Designing a nanobody against a streptococcal MarR regulator

How does a binder settle onto a helical surface where tyrosines and leucines lie between basic side chains and acidic ones? Covering nonpolar groups is generally favorable, but covering a charge costs it some of its water, and that cost has to be repaid. This is the problem posed by our site on a MarR family winged helix-turn-helix transcriptional regulator from Streptococcus.

The target sequence is: MTETAISILIKRASLAFDKQANEQLVRIGLTNSQYKILKFLYRQPSLSVTQRMIEQHFDMSNPTVTGILQNLEKNDFIYRQTNPKDARSKVIGLSQKTLDMTDELLALGAAIDQELTKNLSSSDKENLKHLLQQLLGDSPC

The starting binder is a nanobody of 115 residues: QVQLQESGGGLVQAGGSLRLSCAVSGILSIYYAAYWYRQAPGKQRELVAIILGRGSTNYADSAKGRFTISRDNTKNTVYLQMDNLKPEDTAVYYCNARFFSDEYWGQGTQVTVSS

Structure prediction before any mutation:
Amino acid sequence: MTETAISILIKRASLAFDKQANEQLVRIGLTNSQYKILKFLYRQPSLSVTQRMIEQHFDMSNPTVTGILQNLEKNDFIYRQTNPKDARSKVIGLSQKTLDMTDELLALGAAIDQELTKNLSSSDKENLKHLLQQLLGDSPC
Amino acid sequence: QVQLQESGGGLVQAGGSLRLSCAVSGILSIYYAAYWYRQAPGKQRELVAIILGRGSTNYADSAKGRFTISRDNTKNTVYLQMDNLKPEDTAVYYCNARFFSDEYWGQGTQVTVSS
């Protein structure tokens, strides 16, 4: 019997997460890249995010982010407005359509996580989280 | 560094009221969902009330009509107003916040209702 290396199991778990995410995102008309940007906007104070911040956070090129933002704006998931404190920049906001979907969007992440970990007890989930944080070098507290 | 700090627990006579507070720090967004749970000695933790990211609320049957969950987004604080308290409400009350796939718990605050 061949034991699978931890690194391979981590990679396979990541692919399983992507599959679950794609299945849920298709239902609401979003790509994974679009969803990641919406999540980033939700995590930031209202109207505090510029395109440069997105490029830096995700390590994405300007043309790539421009394309994603154009599609999000075209489909009314975001809007952009001139920064009142700096007319040379624009800030990005969540549209009313997106805000009306807030509970669905927030639940999506939890639903994916719960499906991925459904065979784990509560204590095993906590242990796994702790071990992954240690592996990644994240703060233990 | 997300932290949830409960306060407002204590000893109260049956029929009395308490207001629990949960101060949320480290989440910059106001769109997280917040929950109050409670756990009595020897029993499993049970849901008491929910306030969703858009402000919709939901309550366990045991809390309906007596408890009110609310939030103050300027203070980033979630409240549980508990009225007409009964000895059966004695428990440790926990604040819980969920934001996408992340889940955070407070340390709990003790509520004791004397007969």

All structures and binding outcomes here are computed, not measured. Residues are numbered sequentially along each chain, with no antibody numbering scheme, and CDR1, CDR2 and CDR3 are the nanobody's binding loops. Each variant is compared with the parent sequence, meaning the best design so far.

We begin with Phe100Leu in CDR3, where the phenylalanine rests against the target's Tyr35, Lys39, Tyr42, Leu105 and Leu106. This variant is predicted to bind more loosely. It yields no reliable model of the complex, so we can only infer that leucine, though also hydrophobic, fills the space less well than a flat ring.

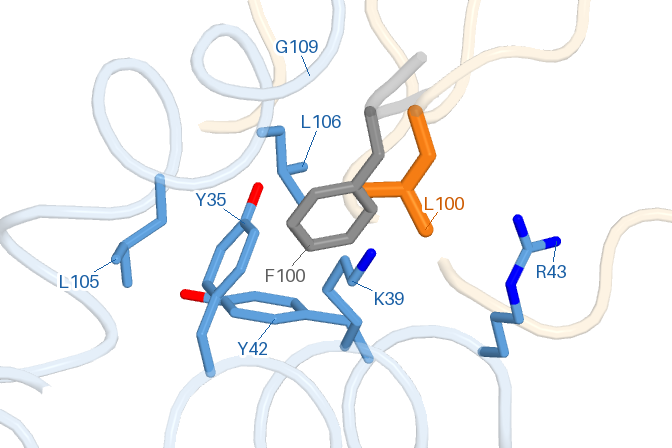
Phe100Leu, with the old side chain gray, the new one orange, and target residues including Tyr35, Lys39 and Tyr42 blue. Throughout, dashed lines are the polar contacts of just the one model drawn; the text goes by what most predictions agree on, which may be fewer bonds.

Tyr31Lys replaces a CDR1 ring lying against the target's Tyr42, Leu99 and Thr102, while Glu103Ser replaces a CDR3 residue that only grazes target Lys129. With both swaps, predicted association deteriorates sharply. No dependable pose emerges. Putting a charge on a largely nonpolar patch is a plausible cause, though this pair cannot separate the two effects.

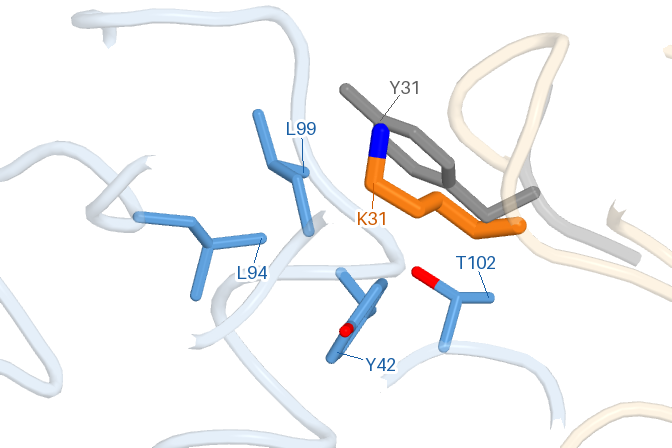
Tyr31Lys beside the target's Tyr42, Leu94, Leu99 and Thr102.

Consider Tyr31Trp with Phe100Trp, which enlarges two binder rings that both touch target Tyr42. Predicted binding worsens, and the placement of the binder is uncertain. One or both tryptophans may be too bulky for the available space.

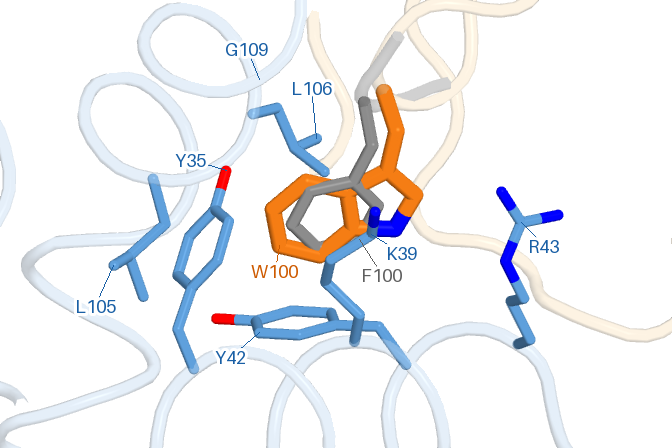
Phe100Trp among target residues including Tyr35, Lys39, Tyr42 and Leu106.

Phe100Tyr adds just a hydroxyl to the ring seated by the target's Tyr35, Leu105 and Leu106. The variant is predicted to bind far more loosely. There is no trustworthy pose to inspect, but a hydroxyl needs both room and a hydrogen-bond partner, and this pocket may not supply them.

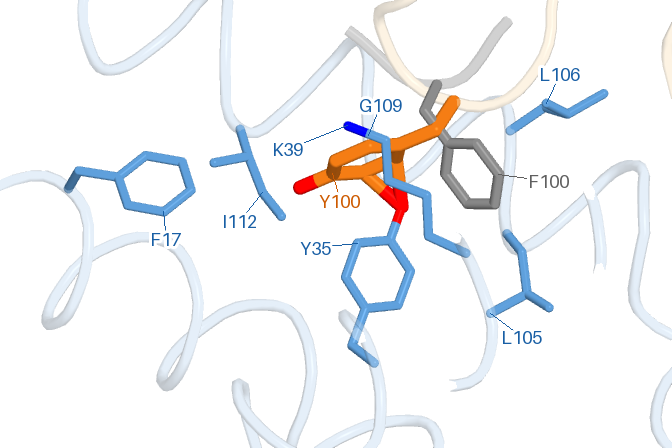
Phe100Tyr near target residues including Phe17, Tyr35, Leu105 and Ile112.

Tyr31Phe removes the hydroxyl from the ring facing the target's Tyr42, Leu99 and Thr102. With this swap, predicted association seems to hold. Phenylalanine keeps the same partners, which suggests that the ring does the work here and the hydroxyl adds little. The parent sequence retains tyrosine.

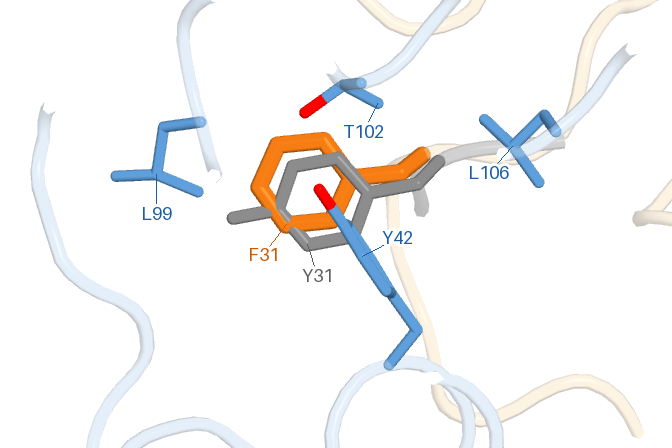
Tyr31Phe beside the target's Tyr42, Leu99, Thr102 and Leu106.

Now take Tyr32Met in CDR1 together with Glu103Asp, at positions that merely brush the target's Leu106 and Lys129, respectively. The pair worsens predicted binding and leaves the pose unresolved. Such marginal contacts do not explain the loss.

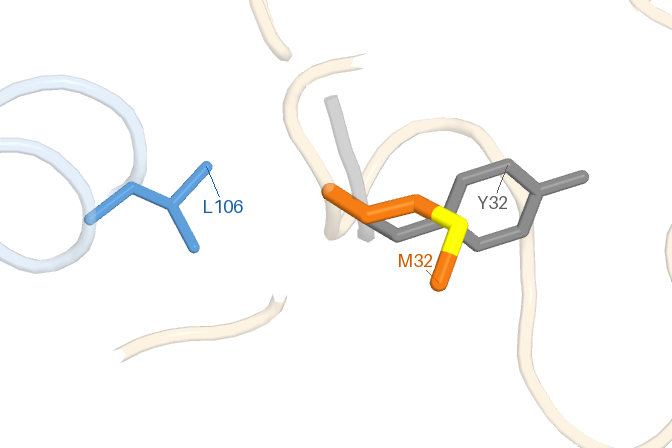
Tyr32Met near the target's Leu106.

In CDR2, Gly53Pro replaces a glycine whose backbone hydrogen-bonds to target Asp103. This variant is predicted to bind more tightly and becomes the parent sequence. Proline trades the hydrogen bond for packing against the target's Thr102 and Leu106, while the binder's Leu28, Arg54 and Phe99 lose their respective contacts with target Pro45, Thr102 and Leu106. The new packing, or a stiffer loop, may outweigh those losses.

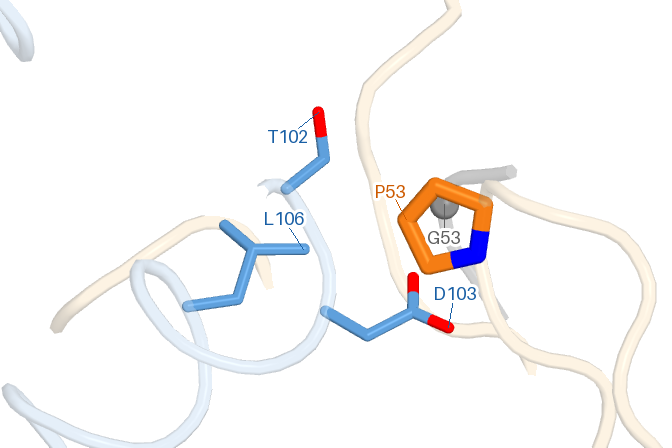
Gly53Pro beside the target's Thr102, Asp103 and Leu106.

Tyr31Lys now appears alone, again removing the ring that meets the target's Tyr42, Leu99 and Thr102. With it, modelled association deteriorates greatly. Of those partners, lysine keeps only Tyr42. Since phenylalanine is tolerated here, the likely explanation is that a thin, charged chain cannot cover the patch as a ring does.

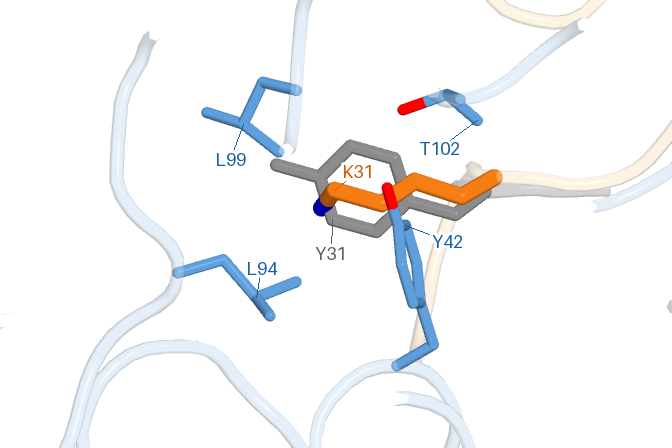
Tyr31Lys with the target's Tyr42, Leu94, Leu99 and Thr102.

Consider Phe100Val, which puts a short, branched side chain in place of the ring spanning the target's Tyr35, Tyr42 and nearby leucines. Predicted binding is much worse, with no reliable pose. Valine probably cannot reach across the pocket.

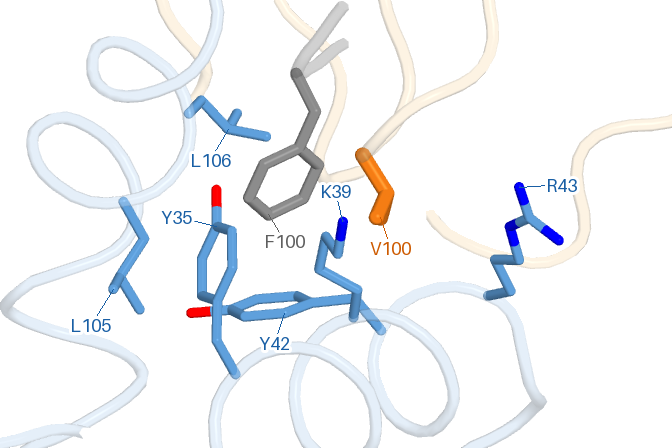
Phe100Val among target residues including Tyr35, Tyr42, Leu105 and Leu106.

Tyr32Ile and Phe100His come together, changing a ring that skims target Leu106 and the ring that occupies the adjoining pocket. The variant is expected to bind far more loosely. Its contacts cannot be assigned with confidence. Histidine's smaller, more polar ring may suit the pocket poorly, although the isoleucine could also contribute.

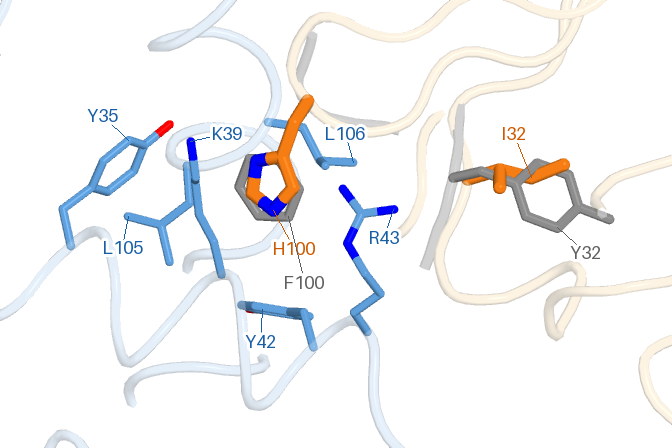
Phe100His and Tyr32Ile laid onto the parent's pose, near target Tyr35, Lys39, Tyr42 and Leu106.

Ile27Arg changes a CDR1 residue in glancing contact with target Arg43, and Pro53Ser removes the proline resting on target Thr102 and Leu106. With the two swaps, predicted association improves greatly, and both enter the parent sequence. The backbone of binder Arg27 hydrogen-bonds to target Arg43, and that of Ser53 restores the bond to target Asp103.

Other contacts shift too. Binder Arg54 moves a hydrogen bond from the backbone of target Asp100 to that of Leu99, and target Lys39 gains packing from binder Phe99 and a salt bridge from binder Asp102. Changes across all three loops suggest that the binder seats itself a little differently, and neither swap can take the credit alone.

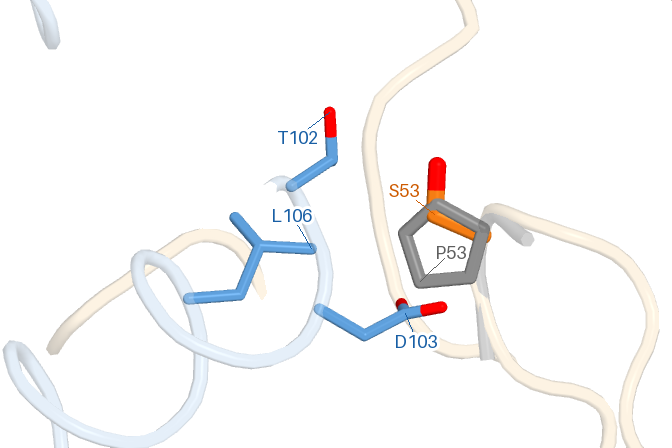
Pro53Ser beside the target's Thr102, Asp103 and Leu106.

Take Arg27Tyr with Phe99Trp, where the arginine's backbone bonds to target Arg43 and the CDR3 phenylalanine lies against target Lys39, Tyr42 and Arg43. The pair worsens predicted binding. Tyrosine preserves the backbone bond, but tryptophan loses target Tyr42. Binder Ser53 gains a hydrogen bond to target Asp103, while binder Arg54 loses packing and Asp102 loses its bridge to target Lys39. The larger ring may displace its neighbors, though its effect is not isolated.

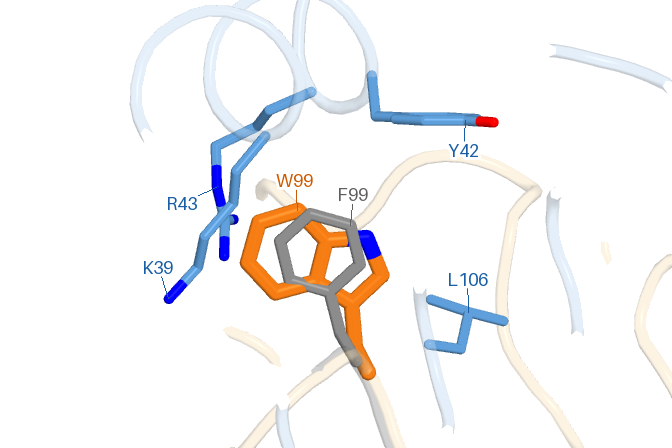
Phe99Trp beside the target's Lys39, Tyr42, Arg43 and Leu106.

Ser101Ala removes a hydroxyl from a CDR3 residue that now sits against target Asp113. The variant is predicted to bind more tightly, and the swap is carried forward. Alanine touches the same residue, so the contacts alone do not explain the gain. Perhaps the serine hydroxyl gives up water without finding a good hydrogen bond in return.

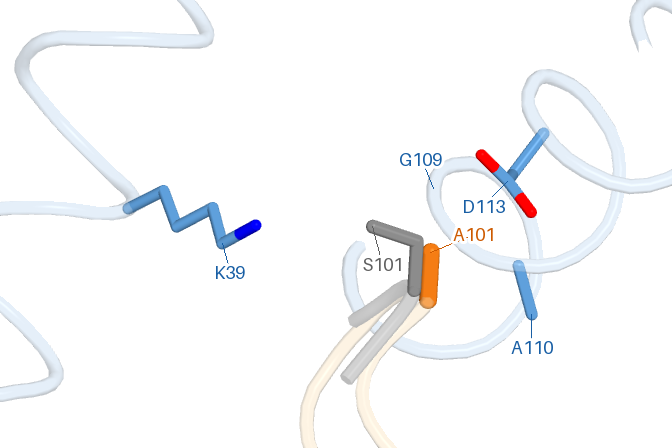
Ser101Ala near the target's Lys39, Gly109, Ala110 and Asp113.

Phe99Leu and Asp102Ser remove, respectively, the ring against target Lys39, Tyr42 and Arg43 and the carboxylate that pairs with both of those basic residues. With these swaps, computed association deteriorates severely. No convincing pose remains. Lost packing, lost charge pairing or both could be responsible.

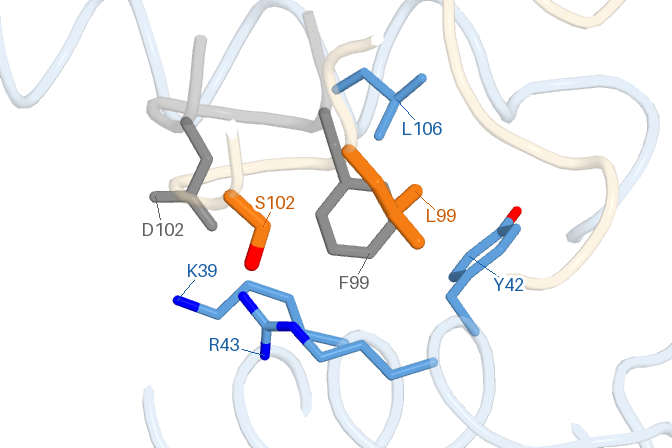
Phe99Leu and Asp102Ser near the target's Lys39, Tyr42, Arg43 and Leu106.

Consider Phe100Arg, which introduces a positive charge where the ring touches the target's tyrosines, leucines and Lys39. Predicted binding is far worse, and the complex cannot be modelled reliably. Burying a charge among nonpolar groups, next to another positive charge, is probably costly.

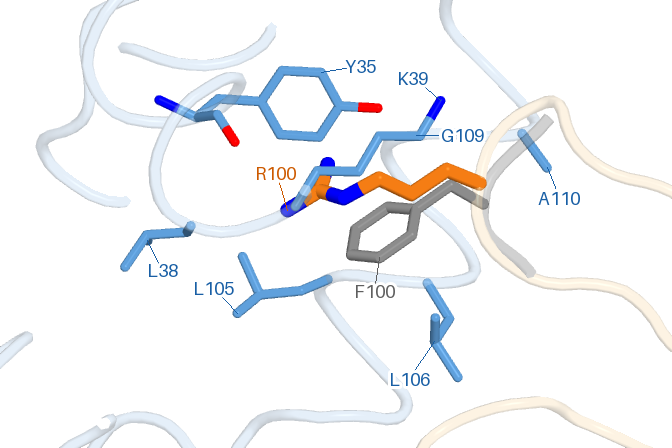
Phe100Arg laid onto the parent's pose, near target Tyr35, Leu38, Lys39, Leu105 and Leu106.

Phe100Leu returns on the current parent sequence, whose ring still meets target Tyr35, Lys39, Tyr42, Leu105 and Leu106. This variant is predicted to bind much more loosely. Leucine retains only Lys39 and Leu106 from that set. Despite some new contacts elsewhere, the binder's Arg27 and Arg54 lose their backbone bonds to target Arg43 and Asp103. An underfilled pocket may thus unsettle the other loops.

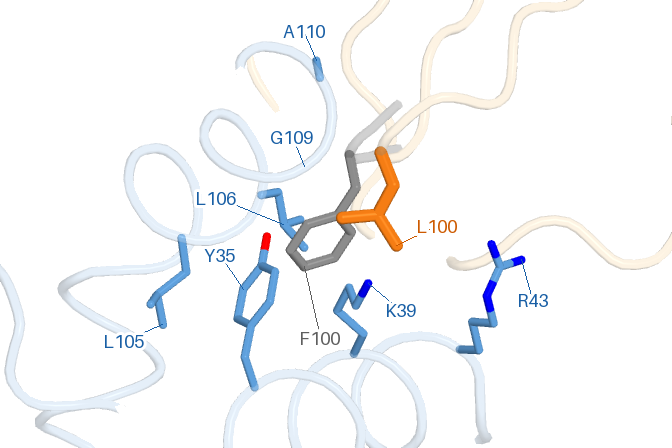
Phe100Leu among target residues including Tyr35, Lys39, Leu105 and Leu106.

Asp102Leu removes the salt bridges to target Lys39 and Arg43, and Tyr104Gln replaces a CDR3 tyrosine that hydrogen-bonds to the same arginine. With both, predicted association deteriorates steeply. Leucine only grazes target Arg43, and glutamine finds no lasting partner. Binder Phe99 shifts from target Lys39 to Leu106, and binder Ser53 gains a bond to target Asp103. Leaving the basic residues without these polar partners is the likely cost, though it cannot be divided between the swaps.

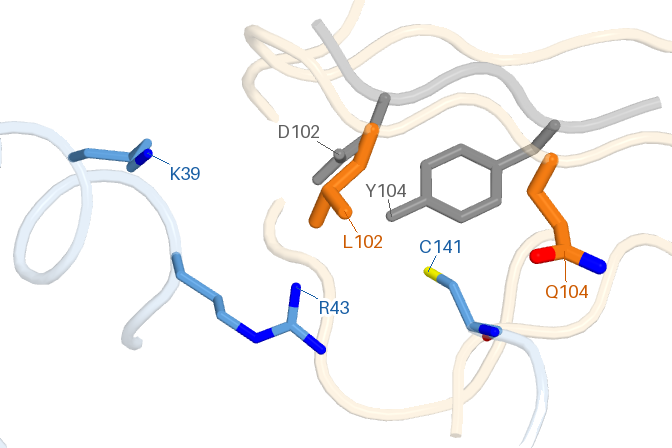
Asp102Leu and Tyr104Gln near the target's Lys39, Arg43 and Cys141.

The best design overall differs from the start by Ile27Arg, Gly53Ser and Ser101Ala. Its interface is modelled with confidence, and it is predicted to bind far better than the starting nanobody.

Its sequence is: QVQLQESGGGLVQAGGSLRLSCAVSGRLSIYYAAYWYRQAPGKQRELVAIILSRGSTNYADSAKGRFTISRDNTKNTVYLQMDNLKPEDTAVYYCNARFFADEYWGQGTQVTVSS

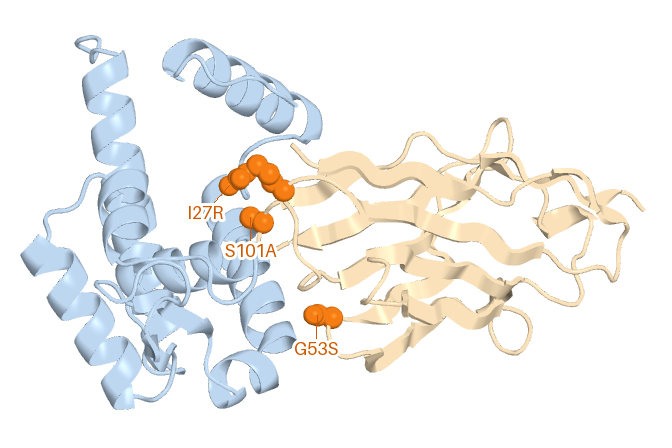
The final complex, with the target pale blue, the binder pale orange, and side chains that differ from the start as orange spheres.

The predictions favor a binder with aromatic rings at the center of the interface and polar partners around them. Binder position 100 calls for phenylalanine, against the target's Tyr35, Lys39, Tyr42, Leu105 and Leu106. Binder position 31 accepts tyrosine or phenylalanine. The binder's Phe99, Asp102 and Tyr104 offer a ring, a negative charge and a hydrogen bond to the patch formed by target Lys39 and Arg43, although the evidence for each comes from paired swaps.

Around this core, the predictions favor a small nonpolar alanine at binder position 101 and the combination of Arg27 and Ser53, with binder Arg54 pairing with target Asp100. They argue against lysine at binder position 31, against removing the partners of the target's basic patch, and against aliphatic, charged or hydroxyl-bearing replacements for the binder's Phe100.